# Editing a minibinder against a BON domain

The target was a BON domain-containing protein from Geminicoccus, possibly just one domain of the full protein.

Target sequence: MSDEDRIRDEIASRMARSLDADAPQVQIDVVGDQVTLAGTVVSAKLRAQAEAVATGTPGVKFVVNNLRVAQEGTTGATG

The starting design was a helical minibinder of 93 residues: SEEELREVKRKIKETEDYLEYLKQIIIVAEELLAGMPEPKGEVSEALKRFLKSLSRKMLEKVYKHAKASLKFETAKYKRLLRRKARVERELAQ

Predicted complex (target, then binder):
């Protein structure tokens, strides 16, 4: 198990606890000490929270936040 | 186009919300670095517990990254405002 895999798993674990049980699909890519966050979150708050969690994880030196905020849309809306 | 204006307005709102949350994270980090046991910044309780759990070195790192992100996103915000004004002007012609 590589150090990069260990860091990725640690970030994922911390996000699950910090972003509630149904955390959005956040892709965590670790190369050396740089982490790239990608995917879609439901709010700007979650985007900022994810960046803080990754940055505060041991072994992480740089965080690139490429997360996008999902546009509110519902297929279940009553017309 | 009106479609472009709608997209620019959406990006502006997203950037404003992101800037606000970055400011709250910065406030909490500053309060914790100053030794306040009960930070007043408005972040979730889960995030507050996370930030409290960090070593001073890690908290300083989170603080520095948040300040850099704030600066970067502020510049993006200003560019978006200029783009919105240009699109509005073109639509009025």
């Amino acid at each position: 198990m590589s150090d990069e895999d260990r860091i990725r798993d640690e970030i994922a674990s911390r996000m699950a606890r910090s972003l509630d049980a149904d955390a959005p699909q956040v892709q965590i890519d670790v190369v050396g000490d740089q982490v790239t966050l990608a995917g879609t979150v439901v709010s700007a708050k979650l985007r900022a929270q994810a960046e803080a969690v990754a940055t505060g994880t041991p072994g992480v030196k740089f965080v690139v936040n490429n997360l996008r905020v999902a546009q509110e849309g519902t297929t279940g809306a009553t017309g | 186009s009106e479609e472009e204006l709608r997209e620019v307005k959406r990006k502006i709102k997203e950037t404003e919300d992101y800037l606000e949350y970055l400011k709250q994270i910065i406030i909490v980090a500053e309060e914790l670095l100053a030794g306040m046991p009960e930070p007043k910044g408005e972040v979730s309780e889960a995030l507050k517990r996370f930030l409290k759990s960090l070593s001073r070195k890690m908290l300083e790192k989170v603080y520095k990254h948040a300040k850099a992100s704030l600066k970067f996103e502020t510049a993006k915000y200003k560019r978006l405002l200029r783009r919105k004004a240009r699109v509005e002007r073109e639509l009025a012609q």

The site centered on the target helix running from Ala44 to Gly56, along with the loop after it, a nearby strand, and the region around Ser18. Every structure and effect on binding described here came from computer prediction, and none was measured. Each variant was made by editing the best binder so far, called the current lead.

1. Ile25Trp replaced a residue in the binder's first helix that rested against the target's Ala48. Judged against the starting design, it conferred greatly diminished predicted binding. The variant could not be placed reliably on the target, so its contacts were unknown. Tryptophan was probably too bulky for a spot so close to the target helix.

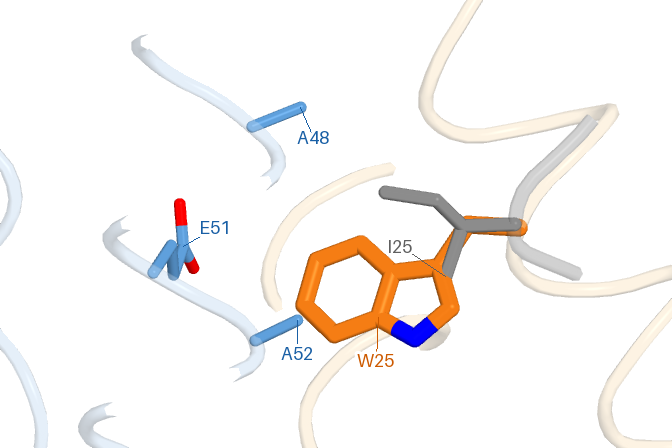
Ile25Trp near the target's Ala48, Glu51 and Ala52, with the old side chain in gray, the new one in orange and target residues in blue. Dashes in these pictures mark polar contacts in a single prediction; the text counts only contacts that most of the models share.

2. Ser44Glu + Ala66Met changed a loop serine that hydrogen-bonded to the target's Gln49 and a third-helix alanine with no consistent contact. When the pair was modeled, the complex was stabilized, and this became the current lead. Met66 reached the target's Glu51 and Ala52, while Glu44 sat near the like-charged Asp20 of the target. The added methionine packing seemed the likelier source of the gain, though neither edit was tested alone.

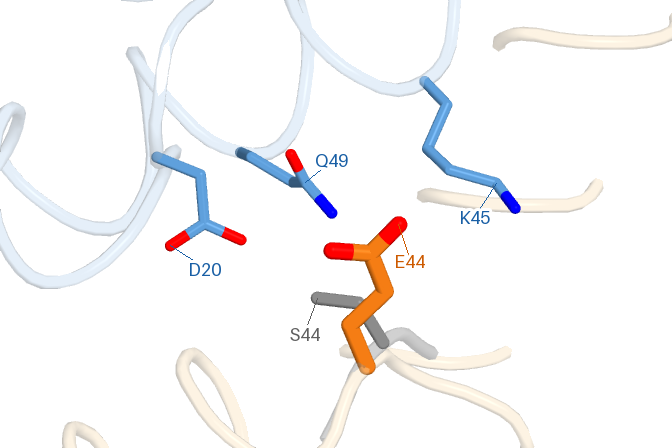
Ser44Glu with the target's Asp20, Lys45 and Gln49.

3. Val62Ala trimmed a third-helix residue that lay against the target's Thr55. The variant's affinity was estimated to be lower than that of the current lead. Alanine still touched Thr55, and neighboring binder contacts shifted, but the smaller side chain presumably filled the space less well. Valine stayed.

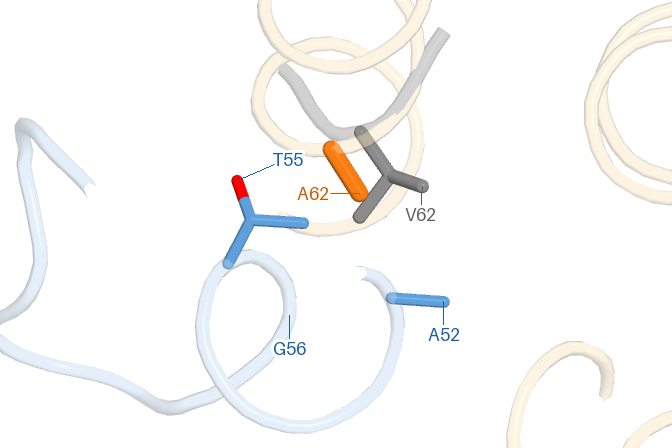
Val62Ala with the target's Ala52, Thr55 and Gly56.

4. Arg10Lys altered a first-helix residue that only grazed the target's Gln71. With this edit, predicted binding held steady. Lysine kept both the positive charge and the glancing contact, so little had changed at the interface. The edit was not kept.

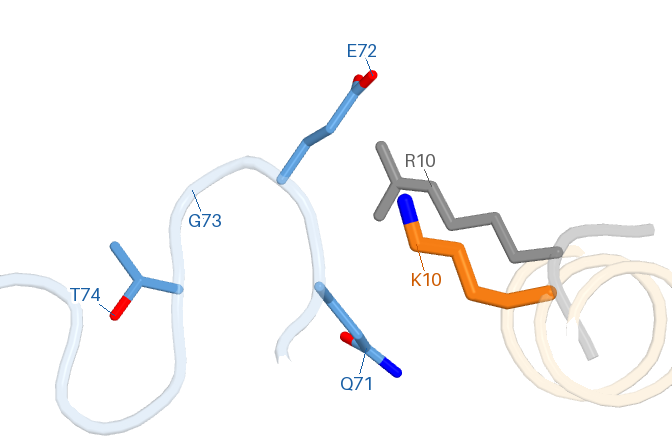
Arg10Lys beside the target's Gln71 to Thr74.

5. Tyr18Arg + Leu47Gln came next. In the first helix, Tyr18 lay against the target's Ala44, Arg47 and Ala48 and hydrogen-bonded to its Glu51 and Asn65; in the second, Leu47 touched the target's Gln49. Judged against the current lead, the pair conferred sharply diminished predicted binding. Gln47 kept its contact, but Arg18 lost the tyrosine's hydrogen bonds and brought a positive charge up to the target's Arg47. The binder's Glu14 also left the target's Val69. Losing the tyrosine was the more plausible cause, although the edits were not separated.

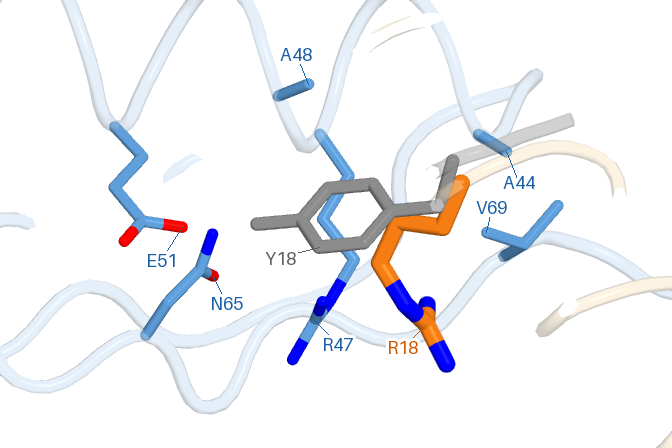
Tyr18Arg among the target's Ala44, Arg47, Ala48, Glu51, Asn65 and Val69.

6. Leu54Phe changed a loop residue that sat on the target's Gly56. When it was modeled, the complex was destabilized. Phenylalanine still met Gly56, and the binder's Met58 gained a contact with the target's Pro58, so the contacts did not explain the loss. Leucine remained.

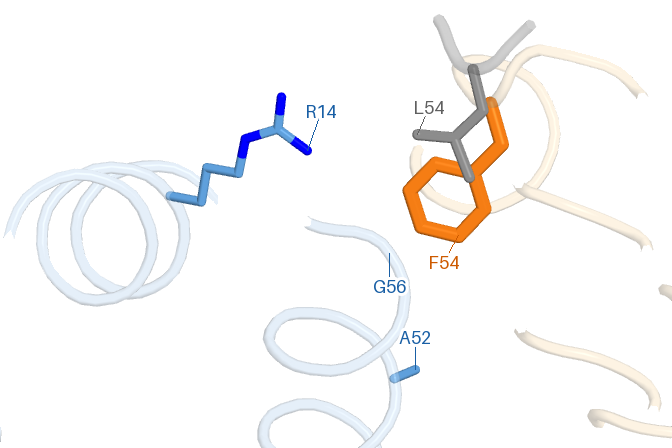
Leu54Phe with the target's Arg14, Ala52 and Gly56.

7. His65Gln replaced a third-helix histidine that hydrogen-bonded to the target's Glu51 and also touched its Thr55 and Val63. The variant's affinity was estimated to be close to that of the current lead. Glutamine lost Val63 but kept the other contacts, including the hydrogen bond, which suggested that either polar side chain could do the job. Histidine was retained.

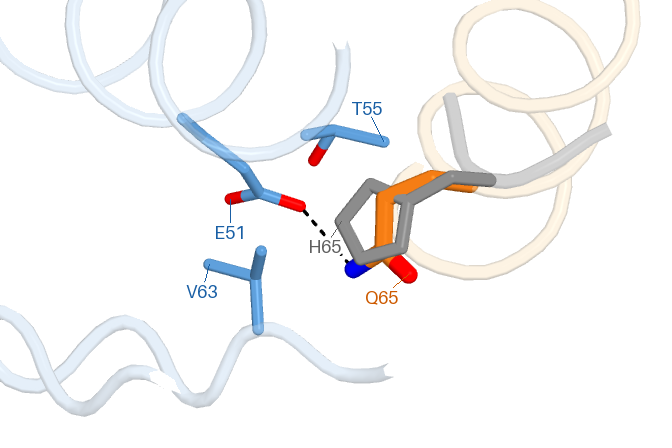
His65Gln with the target's Glu51, Thr55 and Val63.

8. Met66Tyr swapped out the methionine lying across the target's Glu51 and Ala52. With this edit, predicted binding weakened drastically, and no trustworthy arrangement of the complex emerged. A flexible methionine could probably fit against the helix where a broad, rigid ring could not.

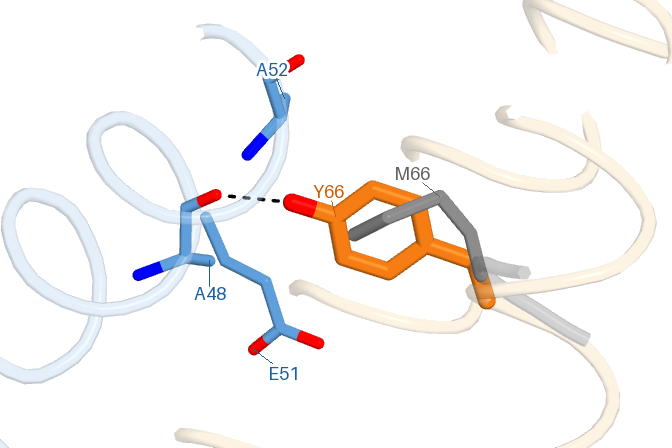
Met66Tyr near the target's Ala48, Glu51 and Ala52.

9. Glu44Arg reversed the charge of the binder's loop residue near the target's Asp20. Judged against the current lead, it conferred no real change in predicted binding. Arginine only brushed Asp20 and nearby target residues, forming no salt bridge, and the binder's Glu14 lost the target's Val69. Charge at this position seemed to matter little, and Glu44 stayed.

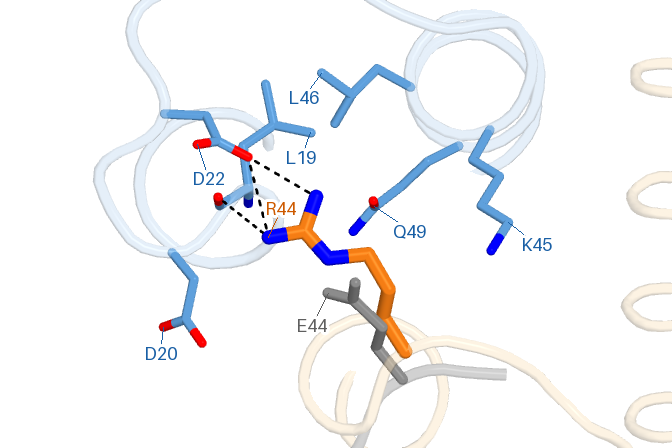
Glu44Arg with the target's Leu19, Asp20, Asp22, Leu46 and Gln49.

10. Glu14Phe replaced a first-helix glutamate that touched the target's Val69 and hydrogen-bonded to its Gln71. When it was modeled, the complex was essentially unaffected. The ring met the target's Glu72 instead, and hydrogen bonds appeared elsewhere in the interface. This edge of the site apparently tolerated very different chemistry, but the edit was not carried forward.

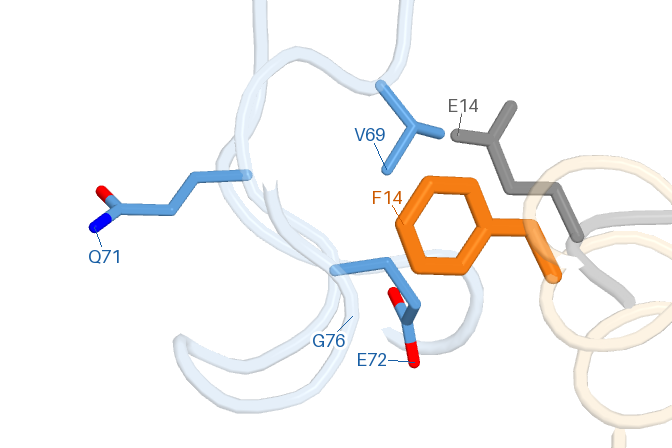
Glu14Phe with the target's Val69, Gln71 and Glu72.

11. Met58Asp changed a third-helix residue that leaned on the target's Gly56. The variant's affinity was estimated to be higher than that of the current lead, which it replaced. Aspartate kept the Gly56 contact, and farther away the binder's Tyr18 gained a hydrogen bond to the target's Arg47. The local contacts did not explain the gain, though an aspartate near the start of a helix may have helped steady the binder.

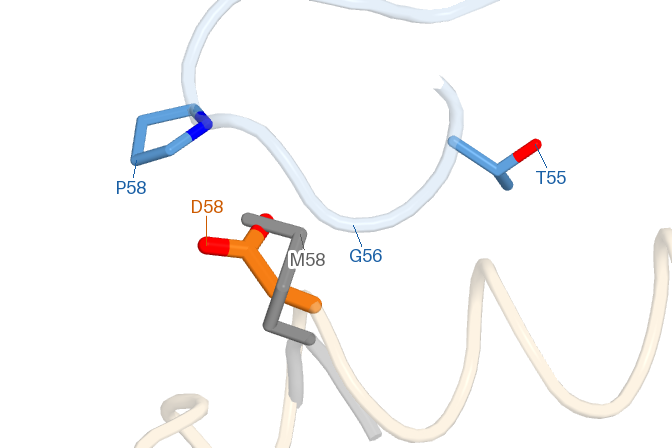
Met58Asp with the target's Thr55, Gly56 and Pro58.

12. Ala46Val enlarged a second-helix residue facing the target's Ser18. With this edit, predicted binding stayed about level. Valine touched the same serine and nothing new, suggesting room for a little bulk but no reward for it. Alanine was kept.

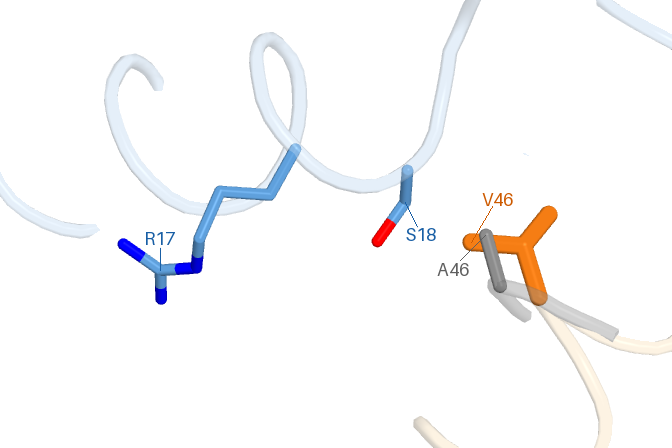
Ala46Val beside the target's Arg17 and Ser18.

13. Ile25Tyr + Ala46Leu enlarged the isoleucine on the target's Ala48 and Ala52 and the alanine on its Ser18. Judged against the current lead, the pair conferred much poorer predicted binding. Leu46 still met Ser18, but Tyr25 traded Ala52 for the target's Gln49, and the binder's Tyr21 lost its hold on Ala48 and Gln49. Together with the tryptophan result, this pointed to crowding by a ring at position 25, though the leucine may have contributed.

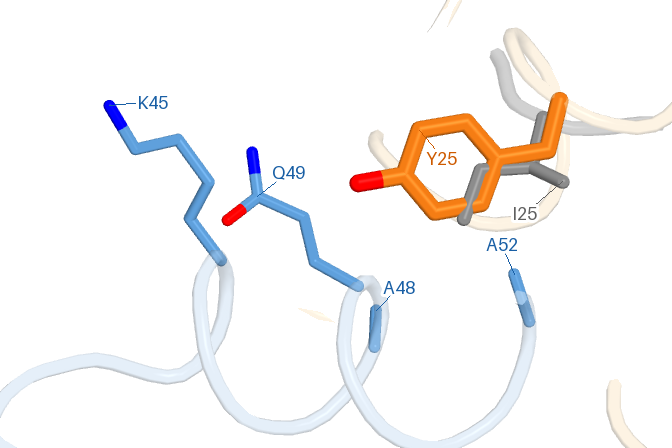
Ile25Tyr with the target's Lys45, Ala48, Gln49 and Ala52.

14. Tyr21Glu replaced a first-helix tyrosine that touched the target's Lys45, Ala48 and Gln49 and hydrogen-bonded to the last of these. When it was modeled, the complex was stabilized, making this variant the current lead. Glutamate preserved all those interactions, although the binder's Tyr18 and Phe50 shed some of theirs. A negative charge near Lys45 may have helped, but no salt bridge was seen.

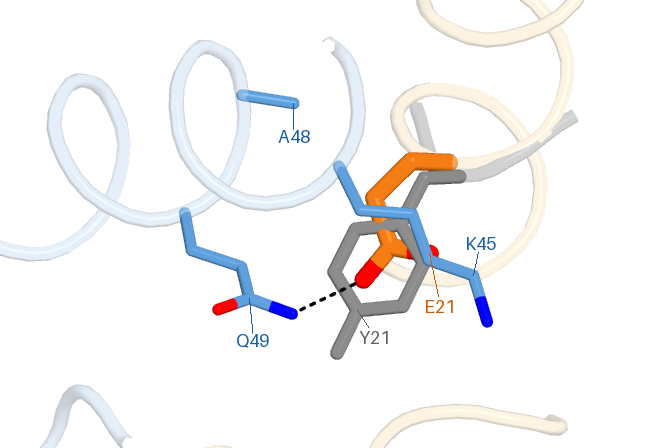
Tyr21Glu with the target's Lys45, Ala48 and Gln49.

15. Glu44Leu + Lys61Arg changed the loop glutamate that skimmed the target's Asp20 and Gln49, and a third-helix lysine that hydrogen-bonded to the target backbone at Thr55, Thr57 and Val60. The variant's affinity was estimated to be similar to that of the current lead, and neither edit was kept. Leu44 settled against the target's Leu19 and Asp20, while Arg61 maintained the backbone bonds. Either basic side chain could probably serve the carbonyls exposed where the target helix ended.

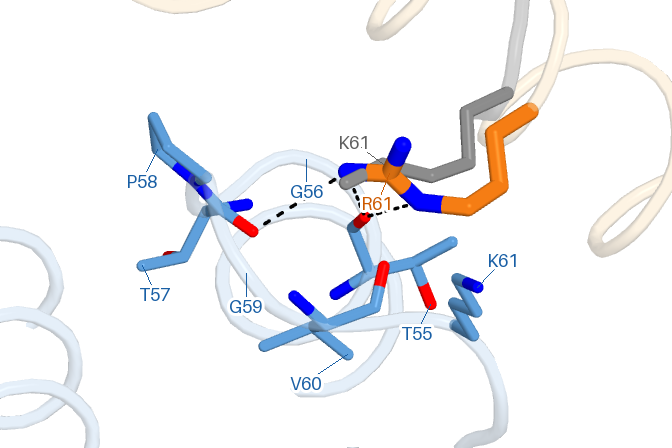
Lys61Arg beside the target's segment from Thr55 to Lys61.

16. Leu54Phe was tried again on the updated lead, where the leucine still sat on the target's Gly56. With this edit, predicted binding weakened. The ring now also reached the target's Ala52 and Val53, but the binder's Ile25 lost Ala52, and its Glu21 lost the target's Ala48 and the hydrogen bond to Gln49. In both backgrounds the ring may have subtly disturbed how the binder sat.

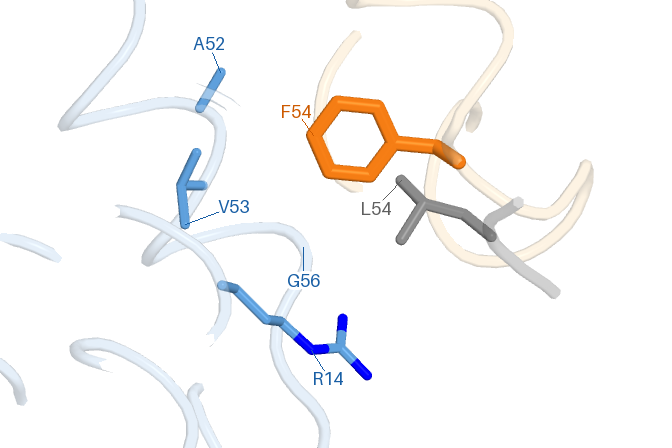
Leu54Phe with the target's Arg14, Ala52, Val53 and Gly56.

17. Tyr18Ser + Asp58Trp replaced the tyrosine that touched the target's Arg47 and Ala48 and hydrogen-bonded to its Glu51, along with the aspartate on its Gly56. Judged against the current lead, the pair conferred diminished predicted binding. Ser18 only skimmed the target's Ala44, Trp58 moved onto the target's Pro58, and the binder's Lys61 lost its backbone bond to Thr57. Either edit could have been responsible, as both gave up established contacts.

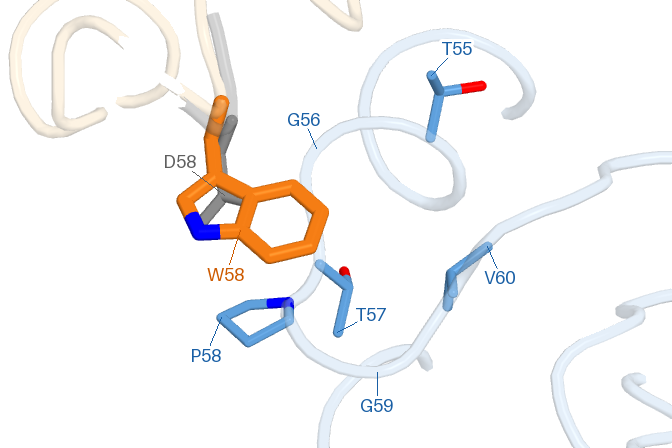
Asp58Trp beside the target's segment from Thr55 to Val60.

The best design overall was variant 14, carrying Tyr21Glu + Ser44Glu + Met58Asp + Ala66Met. It was predicted to bind far better than the starting design, with a confidently modeled interface.

Final sequence: SEEELREVKRKIKETEDYLEELKQIIIVAEELLAGMPEPKGEVEEALKRFLKSLSRKDLEKVYKHMKASLKFETAKYKRLLRRKARVERELAQ

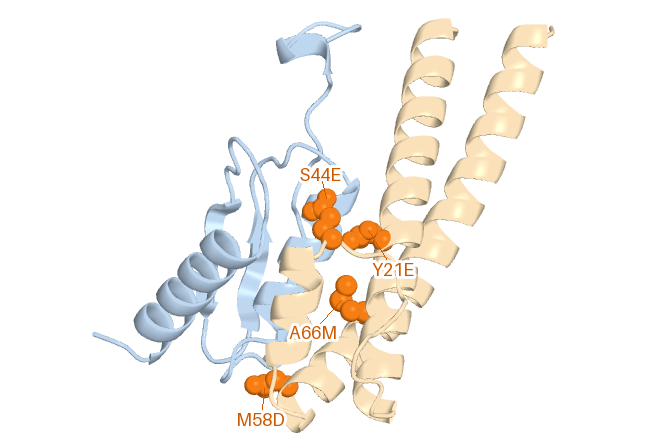
The final complex, with the target in pale blue, the binder in pale orange and side chains that differ from the start as orange spheres.

For this target, the predictions favored medium-sized nonpolar side chains against the helix face formed by Ala48, Ala52, Thr55 and Gly56. The binder supplied these with Ile25, Leu54, Val62 and Met66, alongside the unedited Phe50. Aromatic replacements at 25, 54 and 66 were disfavored, as was shrinking 62 to alanine.

Around that patch, the predictions favored polar partners: Tyr18 and a histidine or glutamine at 65 for the target's Glu51, and lysine or arginine at 61 for the backbone at the end of the target helix. Both variants lacking Tyr18 fared worse, though each carried a second edit. Glutamate was preferred to tyrosine at 21, and aspartate to methionine at 58. Binder positions 10, 14 and 44 tolerated the replacements tried, and 46 accepted valine. The main thing to avoid was extra bulk against the target helix, even when it added contacts.